How does a small helical protein grip a surface that mixes oily side chains with acidic and other polar ones? It must cover the nonpolar patches without stranding polar groups away from water or a partner. That is the problem posed by the J domain of the J protein JJJ2 from Vanderwaltozyma polyspora.

The target sequence is: TYYSVLGLPTTANKKDIHKSYLRLARKLHPDKSKSNDFEELFKVVVQAHSILTDISSKQEYDAIL

The starting design, an 80-residue minibinder, is: SLALLRRERRLRRIIRNMKEAKRIFVNLLRRRGSQMSSRTKSAIRRFIRDAERLIRGFKAKLRSVVRRRRASSGSSSSSN

This is the structural model for those sequences.
């Protein structure tokens, strides 16, 4: 799930999601990684954050879990 | 209605993003699996399995939303 991408339980709130995103972004940001693999991982982290922090998208995602 | 169109757009975005995430993790296992702990590899494989299951569920929901839109245009229902 997108929660597992961020290392969070499915009960995580918006603040937890944002905090995990920032921690992962520091580790995976393209300037520190010269690997295409880490750059693509960062895209997944960005997508997880985007879906889970938007109320409507998060509701849609959670309803199908 | 606008609600159905917005839901369709969200479902398509979620599906696209999950397919991309699955693809990235499959490739990561192939390229760097020997450098990963067993715990990390197991977490990635679990994500891939969950993603496949969720993509099927989201696709089924998307088909239902699209079918509802077509029904509002007076189209016949199909039995599957």
């Amino acid at each position: 799930t997108y929660y597992s991408v961020l290392g969070l339980p499915t009960t995580a709130n918006k603040k937890d999601i944002h905090k995990s995103y920032l921690r992962l972004a520091r580790k995976l940001h393209p300037d520190k990684s010269k690997s295409n693999d880490f750059e693509e991982l960062f895209k997944v982290v960005v997508q997880a954050h985007s879906i889970l922090t938007d109320i409507s998208s998060k509701q849609e995602y959670d309803a199908i879990l | 209605s606008l609600a159905l169109l917005r839901r369709e757009r969200r479902l398509r975005r979620i599906i696209r993003n999950m397919k991309e995430a699955k693809r990235i993790f499959v490739n990561l296992l192939r390229r760097r699996g020997s450098q990963m702990s067993s715990r990390t590899k197991s977490a990635i494989r679990r994500f891939i399995r969950d993603a496949e299951r969720l993509i099927r569920g989201f696709k089924a929901k998307l088909r239902s939303v699209v079918r509802r839109r077509r029904a509002s245009s007076g189209s016949s229902s199909s039995s599957n």

All structures here are modeled, and their effects on binding are estimates that no experiment has checked. Each round makes one mutation in the running best binder and is compared with it.

What happens with I to W at position 24, on the binder's first helix?

The variant is predicted to bind far more weakly. I24 rests against the target's E40 and V44, whereas the tryptophan version cannot be placed reliably on the target. The large indole ring probably needs more room than this spot offers.

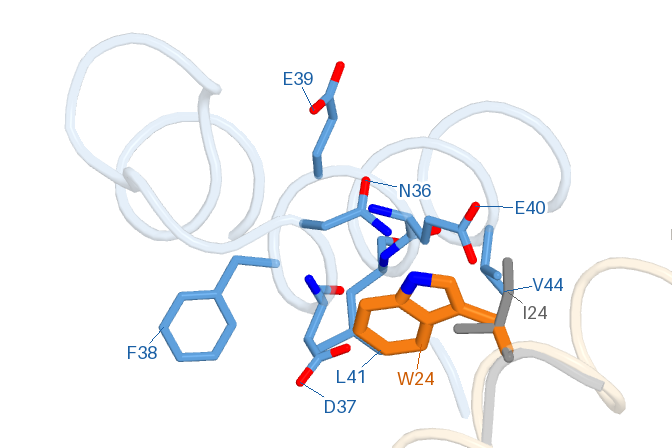
I to W at position 24, laid onto the earlier pose near target E40, L41 and V44, with the old side chain gray, the new one orange and target residues blue. Here and below, any dashes link polar atoms that lie close in one sampled model; the text goes by what most predictions agree on, which may be fewer bonds.

How does I to Y at position 14 fare?

It is computed to be strongly unfavorable. I14, also on the first helix, lies against the target's Y61, and with tyrosine no dependable binding arrangement emerges. A compact aliphatic group seems to fit here better than a long ring with a polar tip.

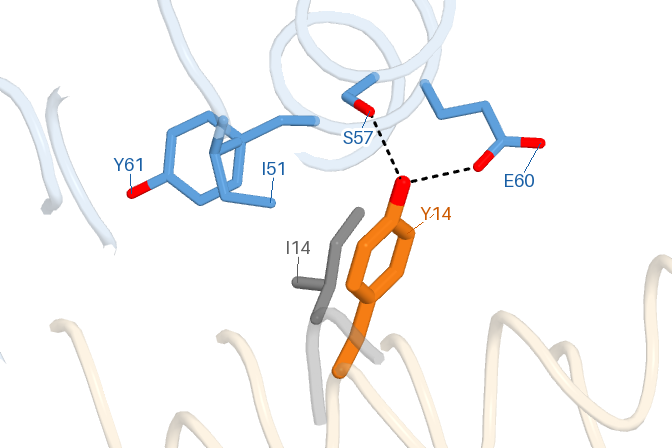
I to Y at position 14, with target I51, S57, E60 and Y61.

What does R to Y at position 31 do?

It underperforms badly in silico. R31, late in the first helix, forms a salt bridge with the target's D37. Tyrosine lacks the charge for that, but the variant's placement is too uncertain to show whether the missing charge or the added ring is responsible.

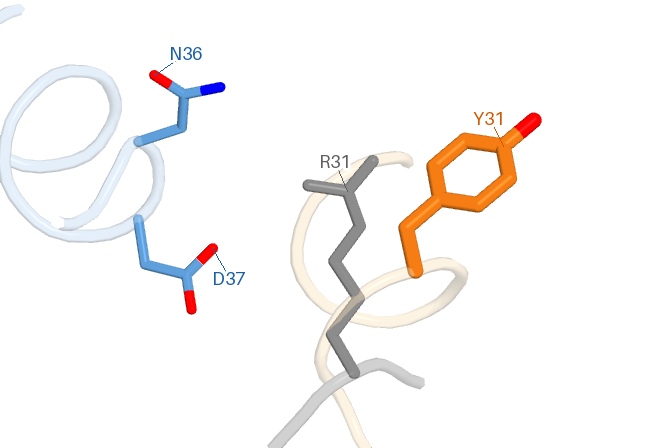
R to Y at position 31, beside target N36 and D37.

And R to N at position 31?

Predicted binding is about the same, so the running best keeps arginine. N31 gives up the bridge to target D37 and finds no lasting contact in its place. The bridge therefore looks dispensable, which suggests that tyrosine's trouble comes from its bulky ring.

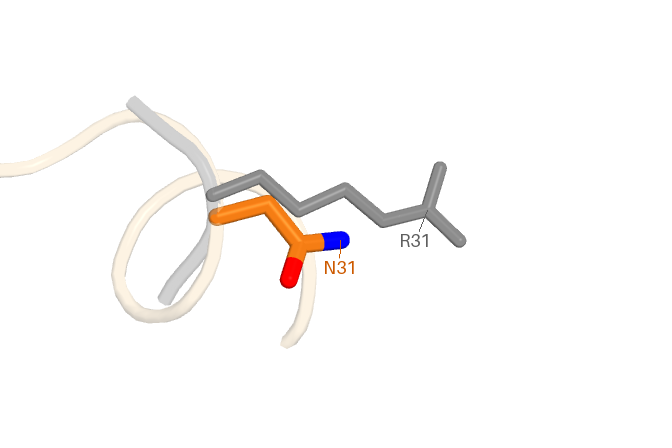
R to N at position 31, with the old binder laid onto the new pose.

What follows from A to L at position 21?

Much weaker binding is predicted. The methyl group of A21, on the first helix, meets the target's V44, while the leucine variant has no well-defined bound position. The helices likely approach too closely here for three extra carbons.

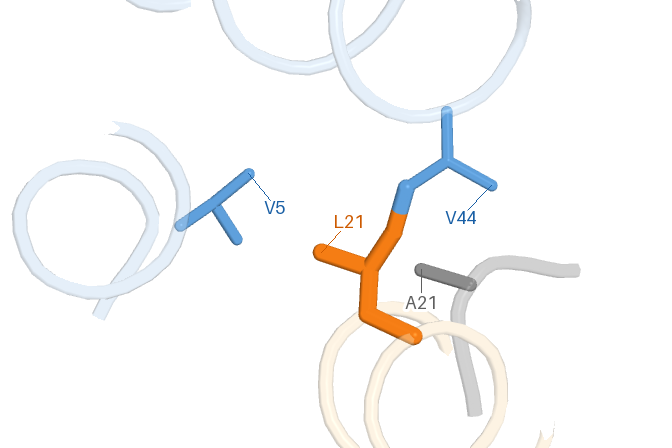
A to L at position 21, with target V5 and V44.

How does the binder respond to D to V at position 50, on its second helix?

The mutation is computed to be highly unfavorable. D50 only grazes the target's T1, yet the valine variant yields no trustworthy complex. So faint a contact does not explain the loss.

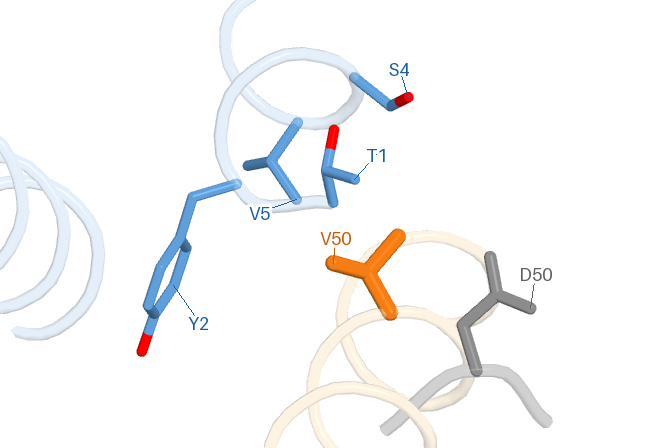
D to V at position 50, near target T1, Y2, S4 and V5.

What about L to I at position 54?

This variant is predicted to bind more tightly and becomes the running best. L54, on the second helix, touches the target's terminal L65, whereas I54 settles against the helical Y61 and I64. Elsewhere, binder R7 stops resting against target E60 but keeps their salt bridge. Branching closer to the backbone preserves the oily character and may better match the shape of the target helix.

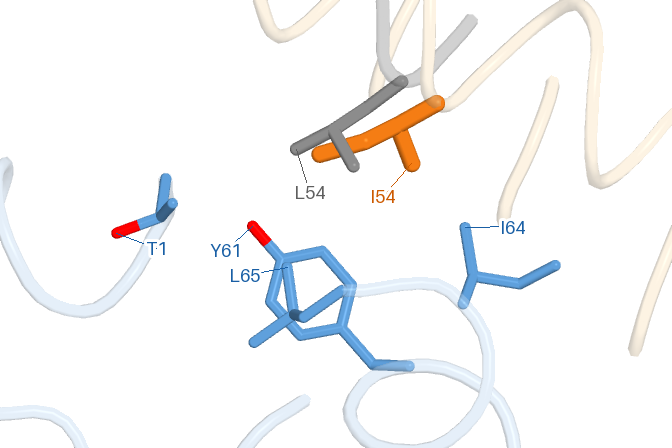
L to I at position 54, with target T1, Y61, I64 and L65.

What is the effect of N to L at position 17?

It outperforms the running best in silico, so L17 is carried forward with I54. N17, on the first helix, leans on the target's Q47. Leucine keeps that contact, adds a backbone hydrogen bond to Q47 and reaches target I51. Covering that nonpolar side chain plausibly contributes to the gain.

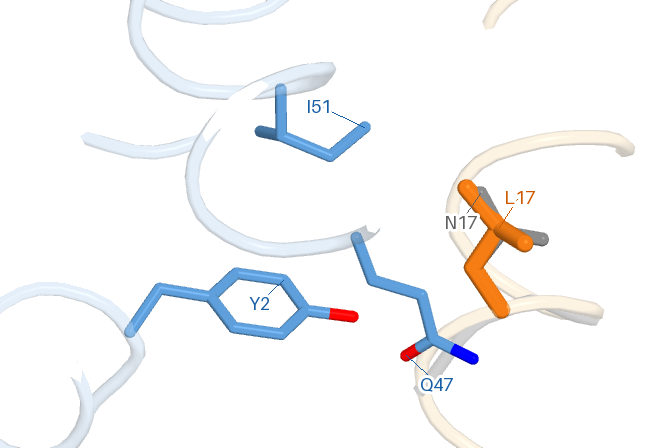
N to L at position 17, with target Y2, Q47 and I51.

How does S to A at position 42 compare?

The mutation is computed to be roughly neutral and is not kept. Neither residue at this second-helix position stays in touch with the target, so the hydroxyl presumably has no part in the interface.

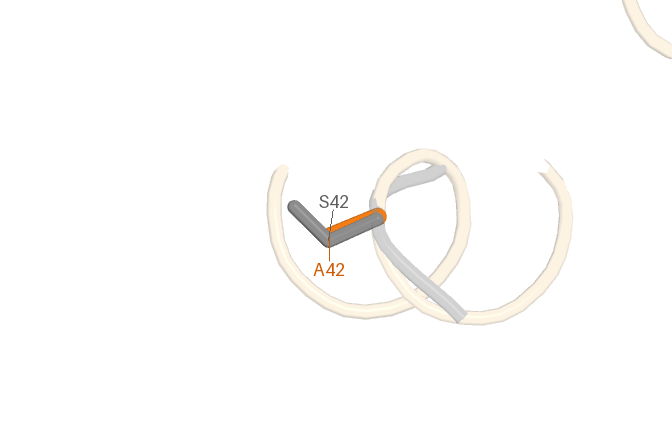
S to A at position 42 of the binder.

What comes of R to N at position 7, early in the first helix?

Expected binding hardly changes, and R7 stays. Its salt bridge with target E60 gives way to a glancing touch from N7, and binder K61 loses contact with target I64. Neither interaction appears essential.

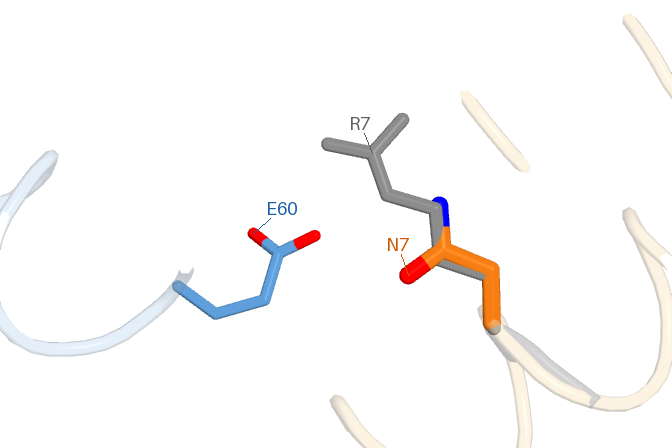
R to N at position 7, beside target E60.

Where does F to W at position 25 lead?

It leads to far weaker predicted binding. F25, on the first helix, nestles among the target's V5, L41 and V44, but the tryptophan variant cannot be positioned with any certainty. This hydrophobic patch seems to suit a phenyl ring better than a wider, partly polar indole.

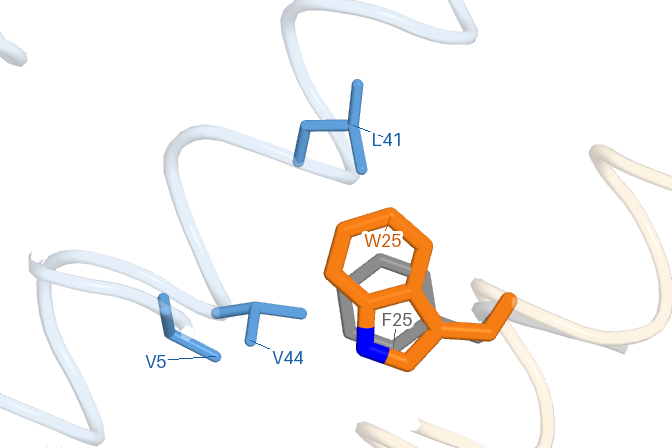
F to W at position 25, with target V5, L41 and V44.

What happens with R to L at position 7?

The design performs about equally in silico, leaving the running best unchanged. L7 lies against target E60 without a salt bridge, while contacts lapse between binder F25 and target V5 and between binder K61 and target I64. With charged, polar and oily residues all faring alike, position 7 looks permissive.

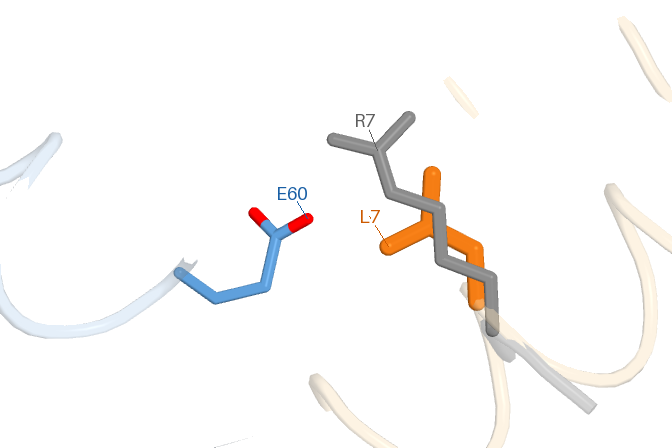
R to L at position 7, beside target E60.

How does A to S at position 21 turn out?

Modeled binding stays about level, and alanine is retained. Serine keeps the contact with target V44, touches Y2 and hydrogen-bonds to Y2 and Q47. Binder L17 and F47 also gain contacts with Y2, but binder L17 and E20 lose their hydrogen bonds to Q47, so the changes may cancel. Set beside the leucine result, this suggests that small size matters most here.

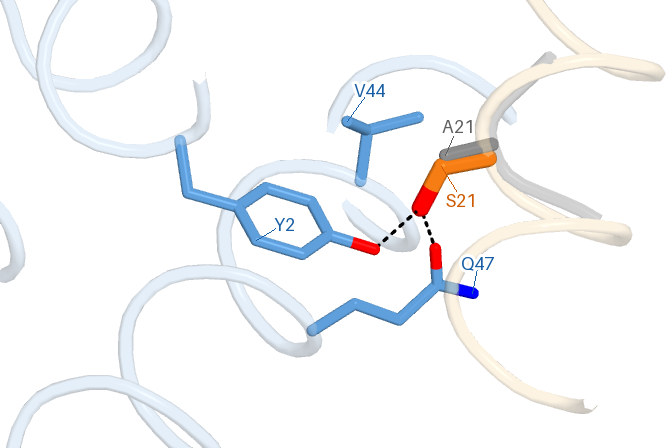
A to S at position 21, with target Y2, V44 and Q47.

What does L to N at position 28 do?

It is computed to be very unfavorable. L28, on the first helix, sits against the target's D37, whereas N28 merely brushes D37 and E40. Binder L17 loses its backbone hydrogen bond to target Q47, although binder R10 gains a salt bridge with target E60. Even beside an acidic residue, close nonpolar contact appears more useful than a polar amide.

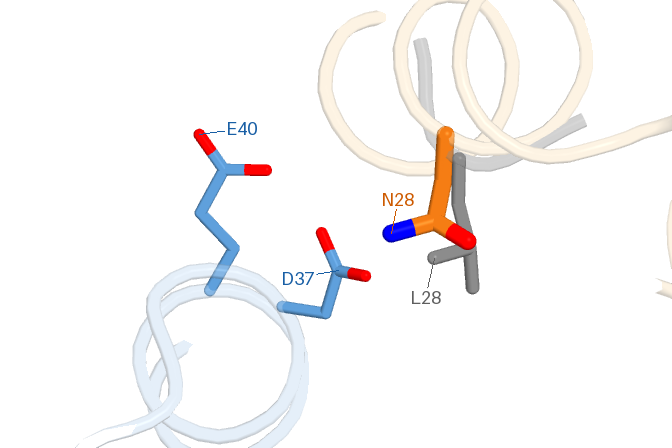
L to N at position 28, with target D37 and E40.

How does F to W at position 58 fare?

It underperforms by a wide margin in silico. F58, on the second helix, spans the target's E60, Y61 and I64, and with tryptophan the bound arrangement becomes unreliable. As at position 25, the larger ring may crowd a space that phenylalanine already fills.

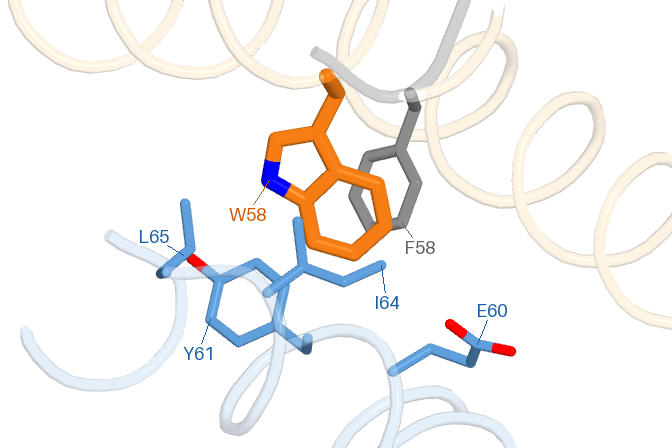
F to W at position 58, with target E60, Y61, I64 and L65.

And L to A at position 17?

The variant is predicted to bind more weakly, so leucine stays. A17 still touches target Q47 but loses the backbone hydrogen bond and no longer reaches I51, and binder K61 parts from target I64. Neither asparagine nor alanine contacts I51, which supports the idea that leucine's nonpolar reach matters.

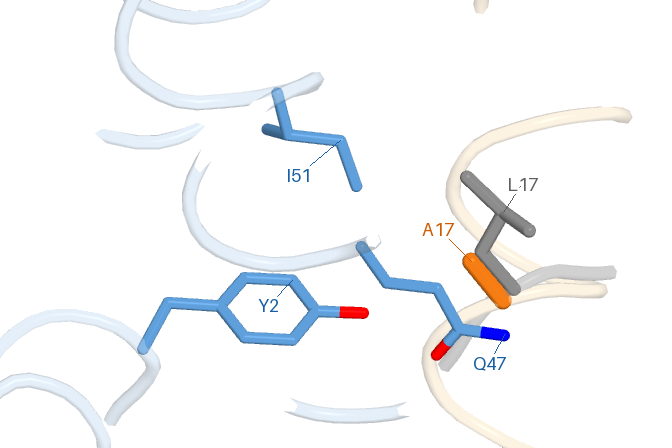
L to A at position 17, with target Y2, Q47 and I51.

The best design overall carries L to I at position 54 and N to L at position 17, and is predicted to bind far more tightly than the start. Its sequence is: SLALLRRERRLRRIIRLMKEAKRIFVNLLRRRGSQMSSRTKSAIRRFIRDAERIIRGFKAKLRSVVRRRRASSGSSSSSN

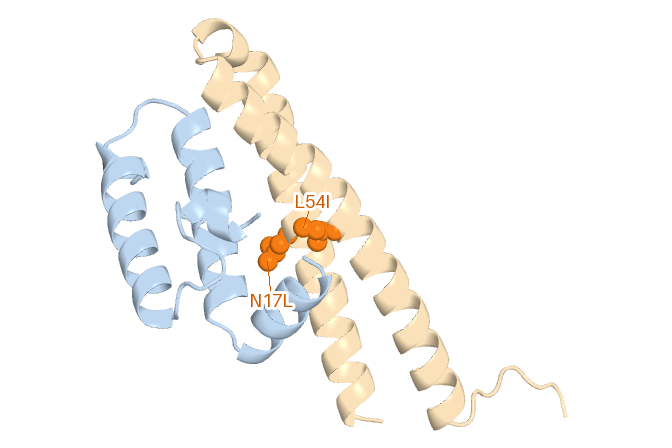
The final complex, with the target pale blue, the binder pale orange and the mutated side chains L17 and I54 as orange spheres.

What, then, does this target want from a binder?

The predictions favor a closely fitted nonpolar face across two helices. On the binder's first helix, that means a compact aliphatic residue at 14, a leucine at 17 reaching target I51, and a small residue at 21 against target V44. I24 and F25 cover the region around V44, and L28 rests on target D37. On the second helix, I54 and F58 meet the surface around target I64, and aspartate is preferred to valine at 50 for reasons the contacts leave open.

The salt bridges from binder positions 7 and 31 can each be given up at little computed cost. The predictions argue against tryptophan at 24, 25 or 58, tyrosine at 14 or 31, leucine at 21, asparagine at 17 or 28, and alanine at 17. Matching the available space appears to count for more than adding bulk.